# Substitutions in an antibody Fv designed against a Fibrobacter protein

The target is ABC-three component system middle component 7 from Fibrobacter, or possibly one domain of it.

Target sequence: MNLPDKFTTFNDSSLSKIPIVLNGIRNGMCNPVMLWEEKKENFDNISEFVEVLDILFSVGKITMDEKRGVLEYAD

Starting Fv, numbered sequentially along each chain: VH: QVQLVQSGAEVKKPGASVKVSCKVSGYNFTFKIDHWVRQAPGKGLEWMGGFIRLLGSTIYAQKFQGRVTMTEDTSTDTAYMELSSLRSEDTAVYYCATARILSGLSFIIGPWGRGTLVTVSS VL: QSALTQPPSASGSPGQSVTISCTGTSSIVGSYDKVSWYQQHPGKAPKLMIYEVSKRPSGVPDRFSGSKSGNTASLTVSGLQAEDEADYYCSSYDKALDQQVFGTGTKVTVL

Folding the sequences together gives this model.
């Protein structure tokens, strides 16, 4: 680990929530509203959930099928 | 290019409501947040809240909870902010701004509309 | 009343550098890794200059740079030009309140 300031682009507690979102998507909870409603008790607030989605989009782990309105796990 | 076109200036009496519109064009808005920020004359910027299009959900600043409603008409790509029970201290320029949830840019406010002056006077 | 405090003014001559501080309170310290900076000219909407502490959007000159140390973020404007005379606001996220917060604002004057 170099310097804490250089490492903190993403919230560390949000990084720990990534498996919750990915497992939901892999298990068929691909509608973003349904995913939030099913998993919201695992998050401090809706902004933390949005941050986890942003991390996953940024690293290419999820995408959006806009015609179907669903999140997709990307290999 | 993203363009944000806001509704015109309004004059309101205390106790009334105002609804400001913001038409957004030039982008696919699947992963956007519609932010609303106001600025009283000679004062700083004050965040009022945001509408998260992906979820159909809102986050309101605590100060405005119970008085503000933020919505979006996805068929026209128009965001709305309605503020009720207006007081003279609600006199301000009201800005819409959009943020994109792409490549680690979440919660970044901009681009911005030109602002809508709302004057609340007795 | 803002949780992010900036000096009310700063000034410099053309070609010099000006640095603006933005100091957070304990309630937003954990959110400072997402600090942004906005420039606002009179009568205009704000413009994003810096995001995620130090990153510049496309079209923003490299004479605008950001950094942080501890609970204080800084915006530096080097090679000061007349058009840099404006109000500057930092912004961050208050996790406890689930809110965006703007700093108190700094008026930069080019002498």
């Amino acid at each position: 680990m170099n310097l804490p300031d250089k490492f903190t682009t993403f919230n560390d507690s949000s990084l720990s929530k990534i498996p919750i979102v990915l497992n939901g998507i892999r298990n068929g909870m691909c509608n973003p509203v349904m995913l939030w409603e099913e998993k919201k008790e695992n998050f401090d607030n809706i902004s933390e959930f949005v941050e986890v989605l942003d991390i996953l989009f940024s690293v290419g782990k999820i995408t959006m099928d806009e015609k179907r309105g669903v999140l997709e796990y990307a290999d | 290019q993203v363009q944000l076109v806001q509704s015109g200036a309004e004059v309101k009496k205390p106790g009334a409501s105002v609804k400001v519109s913001c038409k957004v064009s030039g982008y696919n808005f699947t992963f956007k947040i519609d932010h609303w920020v106001r600025q009283a004359p000679g004062k700083g910027l004050e965040w009022m809240g945001g509408f998260i299009r992906l979820l159909g959900s809102t986050i309101y600043a605590q100060k405005f909870q119970g008085r503000v409603t933020m919505t979006e008409d996805t068929s026209t790509d128009t965001a709305y902010m309605e503020l009720s029970s207006l007081r003279s201290e609600d006199t301000a320029v009201y800005y819409c701004a959009t943020a994109r949830i792409l490549s680690g840019l979440s919660f970044i406010i901009g681009p911005w509309g030109r602002g809508t002056l709302v004057t609340v006077s007795s | 009343q803002s949780a992010l405090t900036q000096p009310p003014s700063a000034s410099g001559s053309p070609g010099q550098s000006v640095t603006i501080s933005c100091t957070g309170t304990s309630s937003i310290v954990g959110s400072y890794d997402k600090v942004s900076w906005y420039q606002q000219h009179p009568g205009k909407a704000p413009k994003l200059m810096i995001y995620e502490v130090s990153k510049r959007p496309s079209g923003v000159p490299d004479r605008f740079s950001g950094s942080k140390s501890g609970n204080t973020a800084s915006l530096t404007v080097s090679g000061l030009q007349a058009e840099d005379e404006a109000d500057y606001y930092c912004s961050s996220y208050d996790k406890a309140l689930d809110q965006q917060v703007f700093g108190t604002g700094t008026k930069v004057t080019v002498l």

All structures and binding changes here are computational predictions, unconfirmed by measurement.

## Heavy-chain Leu55Asp

Heavy-chain Leu55, in CDR-H2, rests against target Pro32, Ile46 and Phe49. With aspartate here, does the Fv bind more or less avidly?

Far less avidly, the prediction says, so the starting design remains the baseline. No reliable pose emerges, probably because burying a charge in this hydrophobic patch is costly.

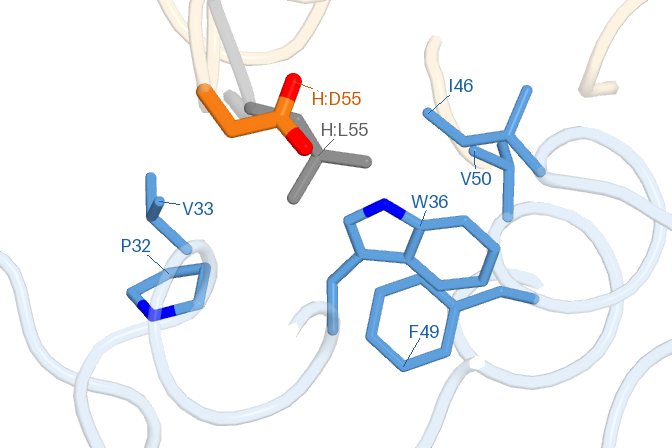
Heavy-chain Leu55Asp overlaid on the earlier pose, with the old side chain gray, the new one orange, and target residues including Pro32, Ile46 and Phe49 blue. Only one of the repeated predictions is pictured each time, with dashes for its possible hydrogen bonds; the text follows the consensus of the predictions, so the two can differ.

## Light-chain Tyr32Leu

Light-chain Tyr32, in CDR-L1, makes no consistent target contact. Is the effect of leucine on affinity positive, negative or null?

Negative, by prediction, and the baseline stands. The mutant cannot be placed confidently, and the contacts do not explain why.

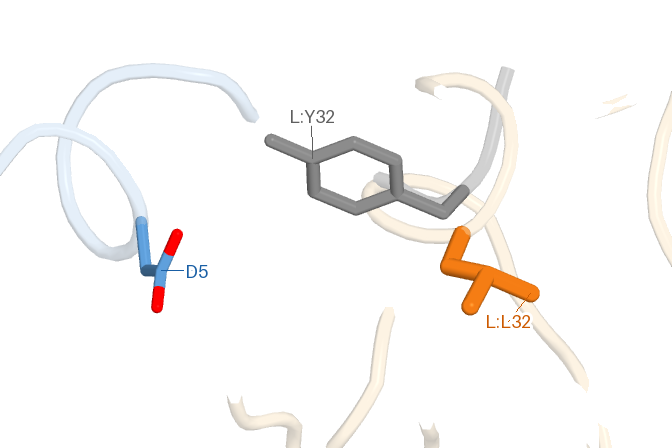
Light-chain Tyr32Leu overlaid on the earlier pose, near target Asp5.

## Light-chain Asp98Ser

Light-chain Asp98, in CDR-L3, lies against target Asn45 and hydrogen-bonds to Ser47. Briefly, what does serine do to binding?

It severely impairs predicted binding and is dropped. The pose becomes uncertain; serine may be too short to keep the hydrogen bond.

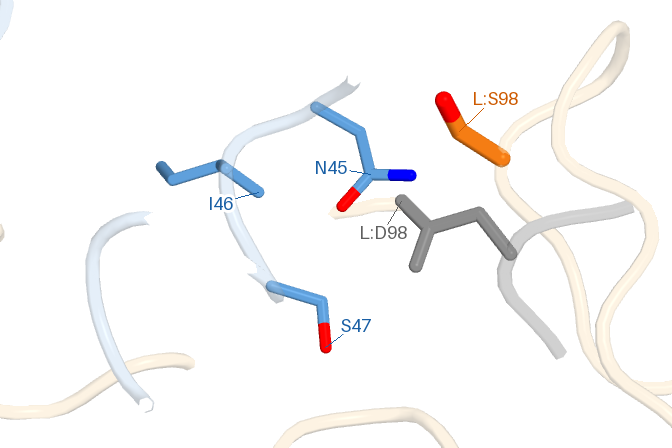
Light-chain Asp98Ser beside target Asn45, Ile46 and Ser47.

## Light-chain Asp98Gly

Does replacing that same aspartate with glycine push affinity up or down?

Far down, as modelled, again without a dependable pose, so aspartate stays. Glycine has no side chain to offer target Asn45 or Ser47, which likely explains the loss.

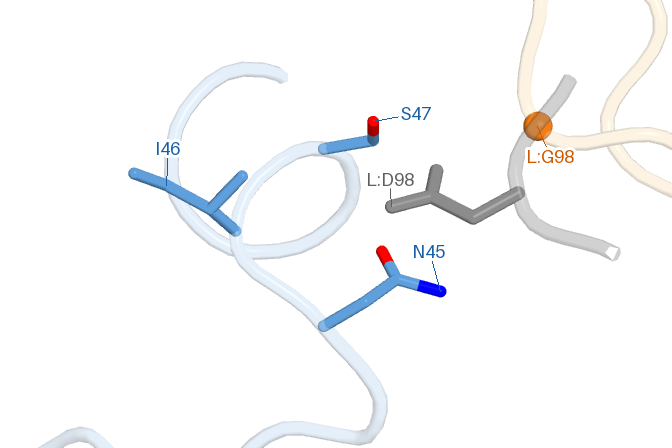
Light-chain Asp98Gly beside target Asn45, Ile46 and Ser47.

## Heavy-chain Leu105Gly

Heavy-chain Leu105, in CDR-H3, only grazes target Asp54. Is the Fv improved by glycine here?

It appears not: predicted binding worsens greatly, and the mutant is discarded. No clear pose emerges. So slight a contact hardly explains this, though leucine may help shape the loop.

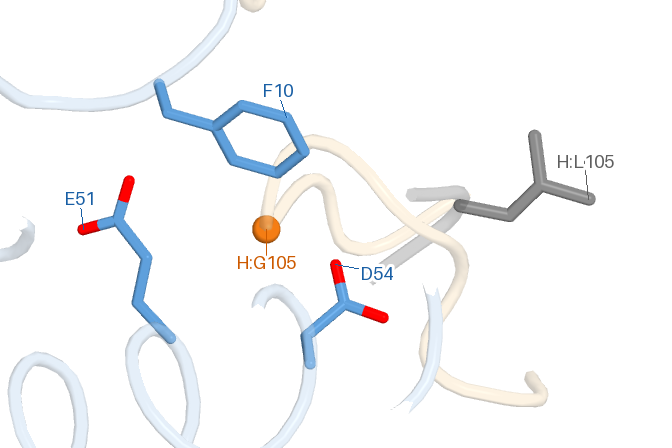
Heavy-chain Leu105Gly overlaid on the earlier pose, near target Phe10, Glu51 and Asp54.

## Heavy-chain Ser106Leu and light-chain Tyr93His

Heavy-chain Ser106, in CDR-H3, brushes target Asp54, while light-chain Tyr93, in CDR-L3, leans on target Ser47. Could leucine and histidine, respectively, boost binding?

Yes, a large boost is predicted, and this mutant becomes the baseline. The leucine settles against target Val50 and Glu51, the histidine just reaches Ser47, and heavy-chain Thr30 loses its packing with target Glu66. Covering the hydrophobic valine plausibly helps, but neither substitution can be credited alone.

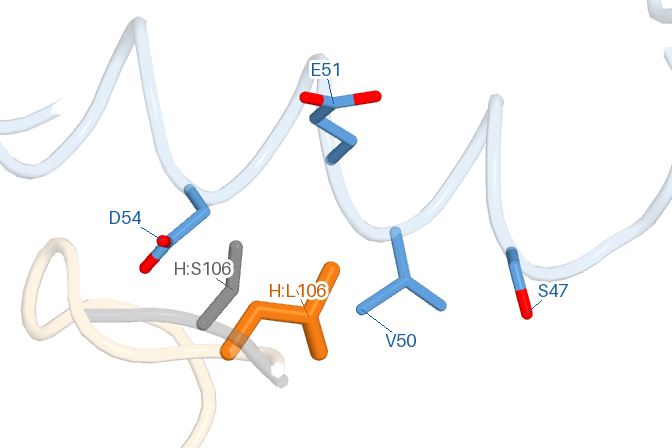
Heavy-chain Ser106Leu among target Ser47, Val50, Glu51 and Asp54.

## Light-chain Asp98Lys

Light-chain Asp98 still meets target Asn45 and Ser47. With lysine in its place, is binding tighter or weaker?

Much weaker, by computation, and the baseline holds. The mutant has no trustworthy pose. Alongside serine and glycine, this suggests that the site needs a short, acidic hydrogen-bond acceptor.

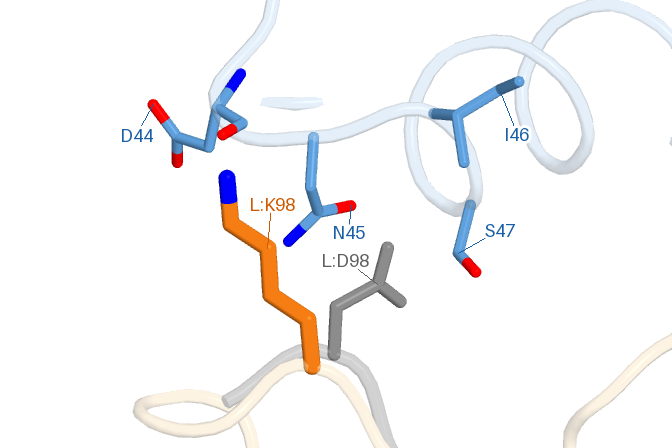
Light-chain Asp98Lys overlaid on the earlier pose, near target Asp44, Asn45, Ile46 and Ser47.

## Heavy-chain Leu102Tyr and light-chain His93Ser

Heavy-chain Leu102, in CDR-H3, contacts target Leu53 and Phe57 and makes a backbone hydrogen bond to Asp54. Light-chain His93 skims target Ser47. Is the effect of tyrosine and serine positive, negative or null?

Strongly negative in the prediction, so neither is kept. The tyrosine meets target Leu3 and Phe57 without the backbone bond, the serine loses touch, and light-chain Lys34 gains contact with target Thr9. Either the bulkier ring or the missing histidine could be responsible.

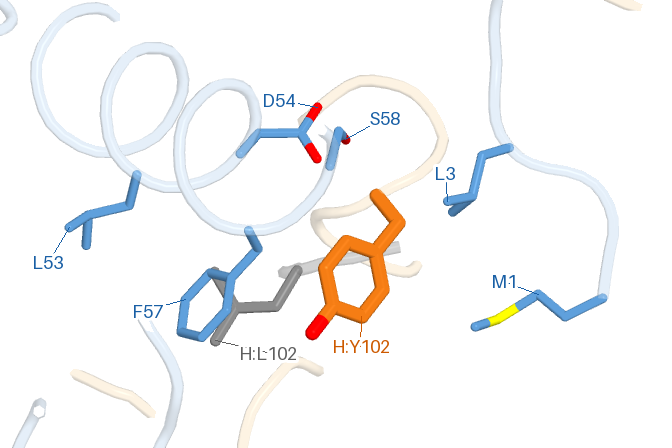
Heavy-chain Leu102Tyr with target residues including Leu3, Leu53, Asp54 and Phe57.

## Light-chain His93Phe

Light-chain His93, at the fringe of target Ser47, now changes alone. In short, what does phenylalanine do?

It sharply impairs computed binding, and histidine stays. The new ring does sit against target Ser47, so packing fails to explain the loss. Histidine's polarity or compact ring may matter.

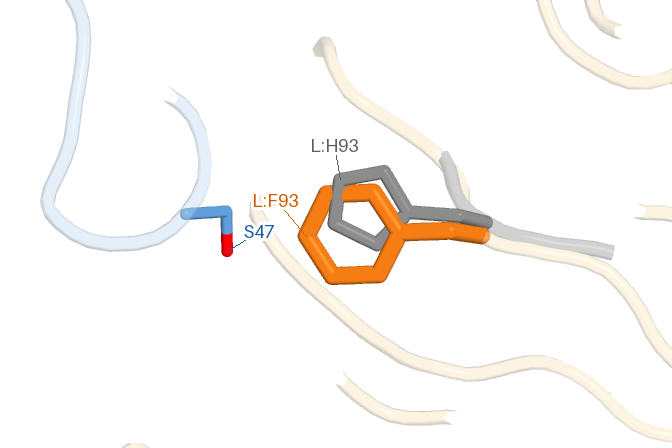
Light-chain His93Phe beside target Ser47.

## Heavy-chain Leu105Val and light-chain Lys34Ser

Heavy-chain Leu105 grazes target Asp54, and light-chain Lys34, in CDR-L1, forms a salt bridge with target Glu51. Do valine and serine move affinity up or down?

Down, as predicted here, leaving the baseline unchanged. Valine keeps the glancing contact, while serine loses the bridge and light-chain Lys95 pairs with target Glu51 instead. That exchange may be unequal, or the shorter valine may support the loop less well.

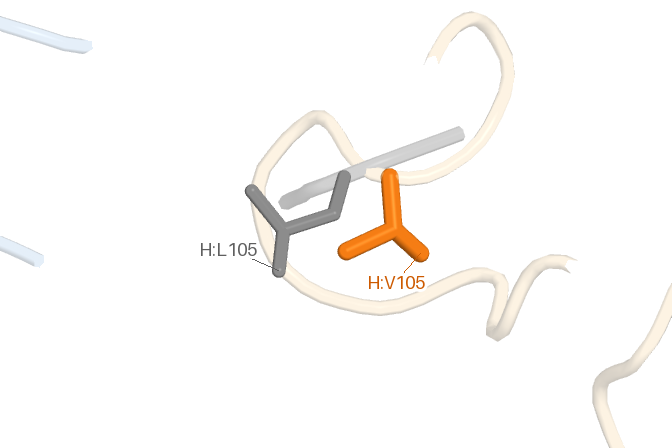
Heavy-chain Leu105Val, with no target residue close enough to draw.

## Heavy-chain Ser103His

Heavy-chain Ser103, in CDR-H3, makes a backbone hydrogen bond to target Asp54. Does histidine improve the Fv?

It appears so: predicted binding strengthens, giving a new baseline. Histidine keeps that bond and adds a backbone bond to target Ser58, while light-chain Tyr32 comes against target Asn11. The benefit may come from a subtly repositioned loop.

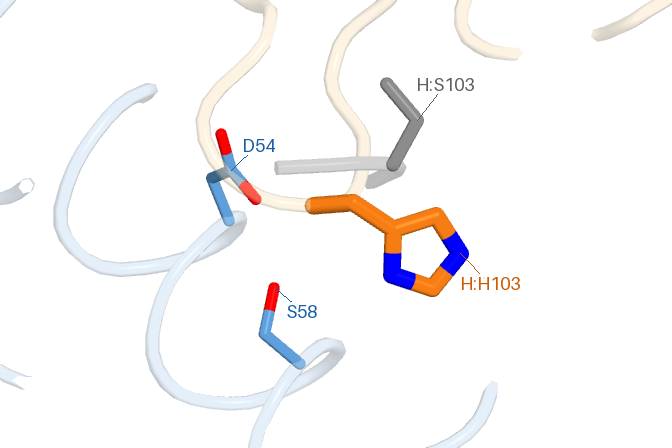
Heavy-chain Ser103His beside target Asp54 and Ser58.

## Heavy-chain Leu102Gly

In this baseline, heavy-chain Leu102 only brushes target Asp54 and Ser58. Could glycine strengthen binding?

Yes, modelled binding improves, and glycine joins the baseline. It makes a backbone hydrogen bond to target Asp54, and heavy-chain Ile101, Leu106 and Phe107 gain contacts with target Phe57, Asp54 and Glu51, respectively. The recent contacts with target Ser58 and Asn11 disappear. Small, flexible glycine probably lets the loop fit the target helix more closely.

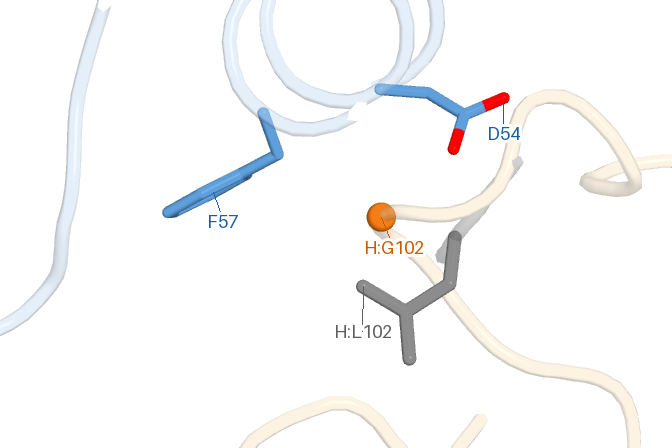
Heavy-chain Leu102Gly beside target Asp54 and Phe57.

## Heavy-chain Ile101Asp

Heavy-chain Ile101, in CDR-H3, lies across target Val50, Asp54 and Phe57. After a switch to aspartate, does the Fv bind more or less avidly?

Far less avidly, by prediction, so isoleucine stays. Aspartate only skims target Asp54 and Phe57. Heavy-chain Phe31 trades target Met64 for Leu53, and hydrogen bonds vanish from heavy-chain His103 to target Asp54 and from light-chain Lys95 to target Ser13. Lost hydrophobic packing and repulsion between the aspartates are likely causes.

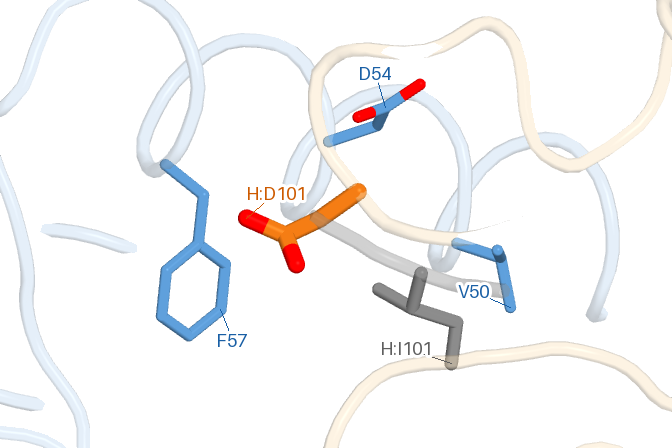
Heavy-chain Ile101Asp among target Val50, Asp54 and Phe57.

## Heavy-chain Ile52Leu

Heavy-chain Ile52, in CDR-H2, nestles against target Ile46 and Val50. Is the effect of its isomer, leucine, positive, negative or null?

Very negative, as computed, and the substitution is dropped. Leucine keeps both partners, but heavy-chain Leu106 and Phe107 lose their packing with target Asp54 and Glu51, respectively, and light-chain Lys95 loses its bond to target Ser13. Isoleucine's branching may set how the whole Fv sits.

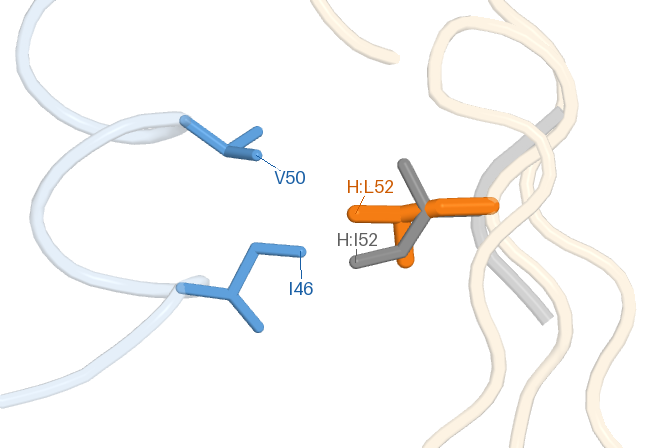
Heavy-chain Ile52Leu beside target Ile46 and Val50.

## Heavy-chain Gly104Val and light-chain Tyr32Leu

Heavy-chain Gly104, in CDR-H3, has a backbone hydrogen bond to target Asp54, and light-chain Tyr32 just reaches target Asn11. Briefly, how do valine and leucine affect binding?

They badly impair predicted binding, and both are discarded. Valine loses the bond and merely grazes target Glu51, leucine finds no steady partner, and heavy-chain Ile101 and Leu106 shed packing contacts. Valine may distort the loop, although the light-chain substitution is also unfavorable alone in the starting design.

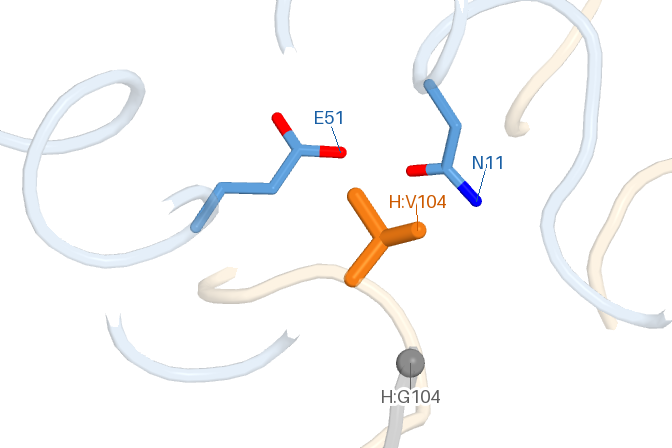
Heavy-chain Gly104Val near target Asn11 and Glu51, with the old binder overlaid on the new pose.

## Heavy-chain Gly102Asp and light-chain Asp33His

Heavy-chain Gly102 bonds through its backbone to target Asp54, while light-chain Asp33, in CDR-L1, has no stable contact. Do aspartate and histidine push affinity up or down?

Down, the prediction says, and the baseline stands. The new aspartate keeps the bond and meets target Phe57, but heavy-chain Ile101 and Leu106 lose their packing with target Phe57 and Asp54, respectively. The histidine stays unengaged. Placing an acid near target Asp54 may hurt, though the pair cannot be separated.

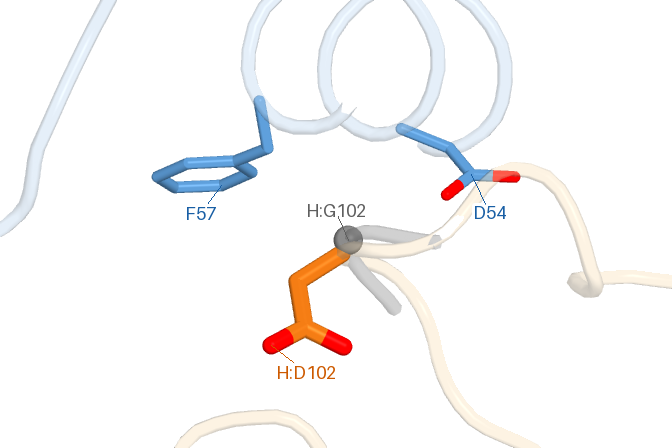
Heavy-chain Gly102Asp beside target Asp54 and Phe57.

## Heavy-chain Gly102Lys and light-chain His93Ser

Heavy-chain Gly102 holds target Asp54, and light-chain His93 skims target Ser47. Could lysine and serine boost binding?

No, a large reduction is predicted, and neither is kept. The pose shifts, lysine only brushes target Asp54, and serine loses contact. Heavy-chain Phe107 comes off target Glu51, and light-chain Lys95 loses its bonds to target Ser13 and Asn45. Crowding of the loop, loss of the histidine, or both may be responsible.

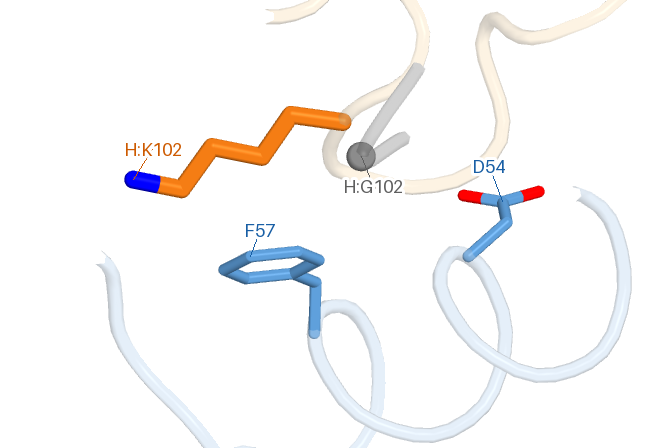
Heavy-chain Gly102Lys beside target Asp54 and Phe57.

## The resulting design and what the target wants

The best design carries heavy-chain Leu102Gly, Ser103His and Ser106Leu with light-chain Tyr93His. It has a confident modelled interface and is predicted to bind far better than the start.

Final sequence: VH: QVQLVQSGAEVKKPGASVKVSCKVSGYNFTFKIDHWVRQAPGKGLEWMGGFIRLLGSTIYAQKFQGRVTMTEDTSTDTAYMELSSLRSEDTAVYYCATARIGHGLLFIIGPWGRGTLVTVSS VL: QSALTQPPSASGSPGQSVTISCTGTSSIVGSYDKVSWYQQHPGKAPKLMIYEVSKRPSGVPDRFSGSKSGNTASLTVSGLQAEDEADYYCSSHDKALDQQVFGTGTKVTVL

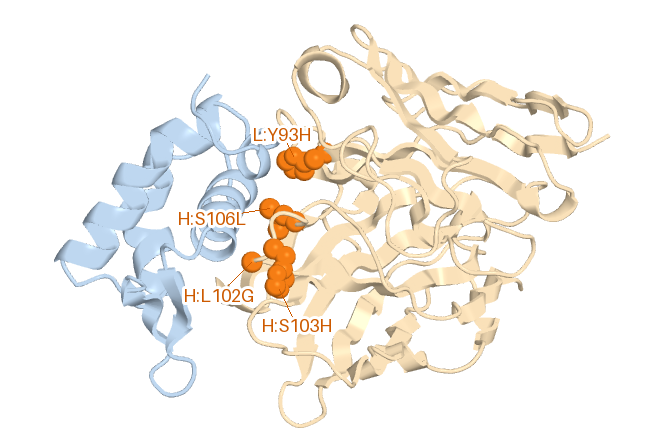
The final complex, with the target pale blue, the binder pale orange and the substituted side chains as orange spheres.

The predictions favor hydrophobic side chains over the target's nonpolar surface: heavy-chain Leu55 at target Pro32, Ile46 and Phe49, and heavy-chain Ile52, Ile101 and Leu106 around target Val50. They also favor heavy-chain Gly102, His103 and Gly104 surrounding target Asp54 with backbone hydrogen bonds. Heavy-chain Asn28, Thr30 and Phe31 cover the patch formed by target Phe57, Met64 and Glu66, but remain untested.

On the light chain, the preference is for polar residues: Asp98 bonding to target Ser47, His93 nearby, and Lys95, also untested, forming a salt bridge with target Glu48.

The predictions argue against charges in the hydrophobic contacts, replacing light-chain Asp98, and probably adding bulk at the CDR-H3 glycines. They also counsel caution with conservative-looking swaps such as heavy-chain Ile52Leu, and with seemingly idle residues such as heavy-chain Leu105 and light-chain Tyr32.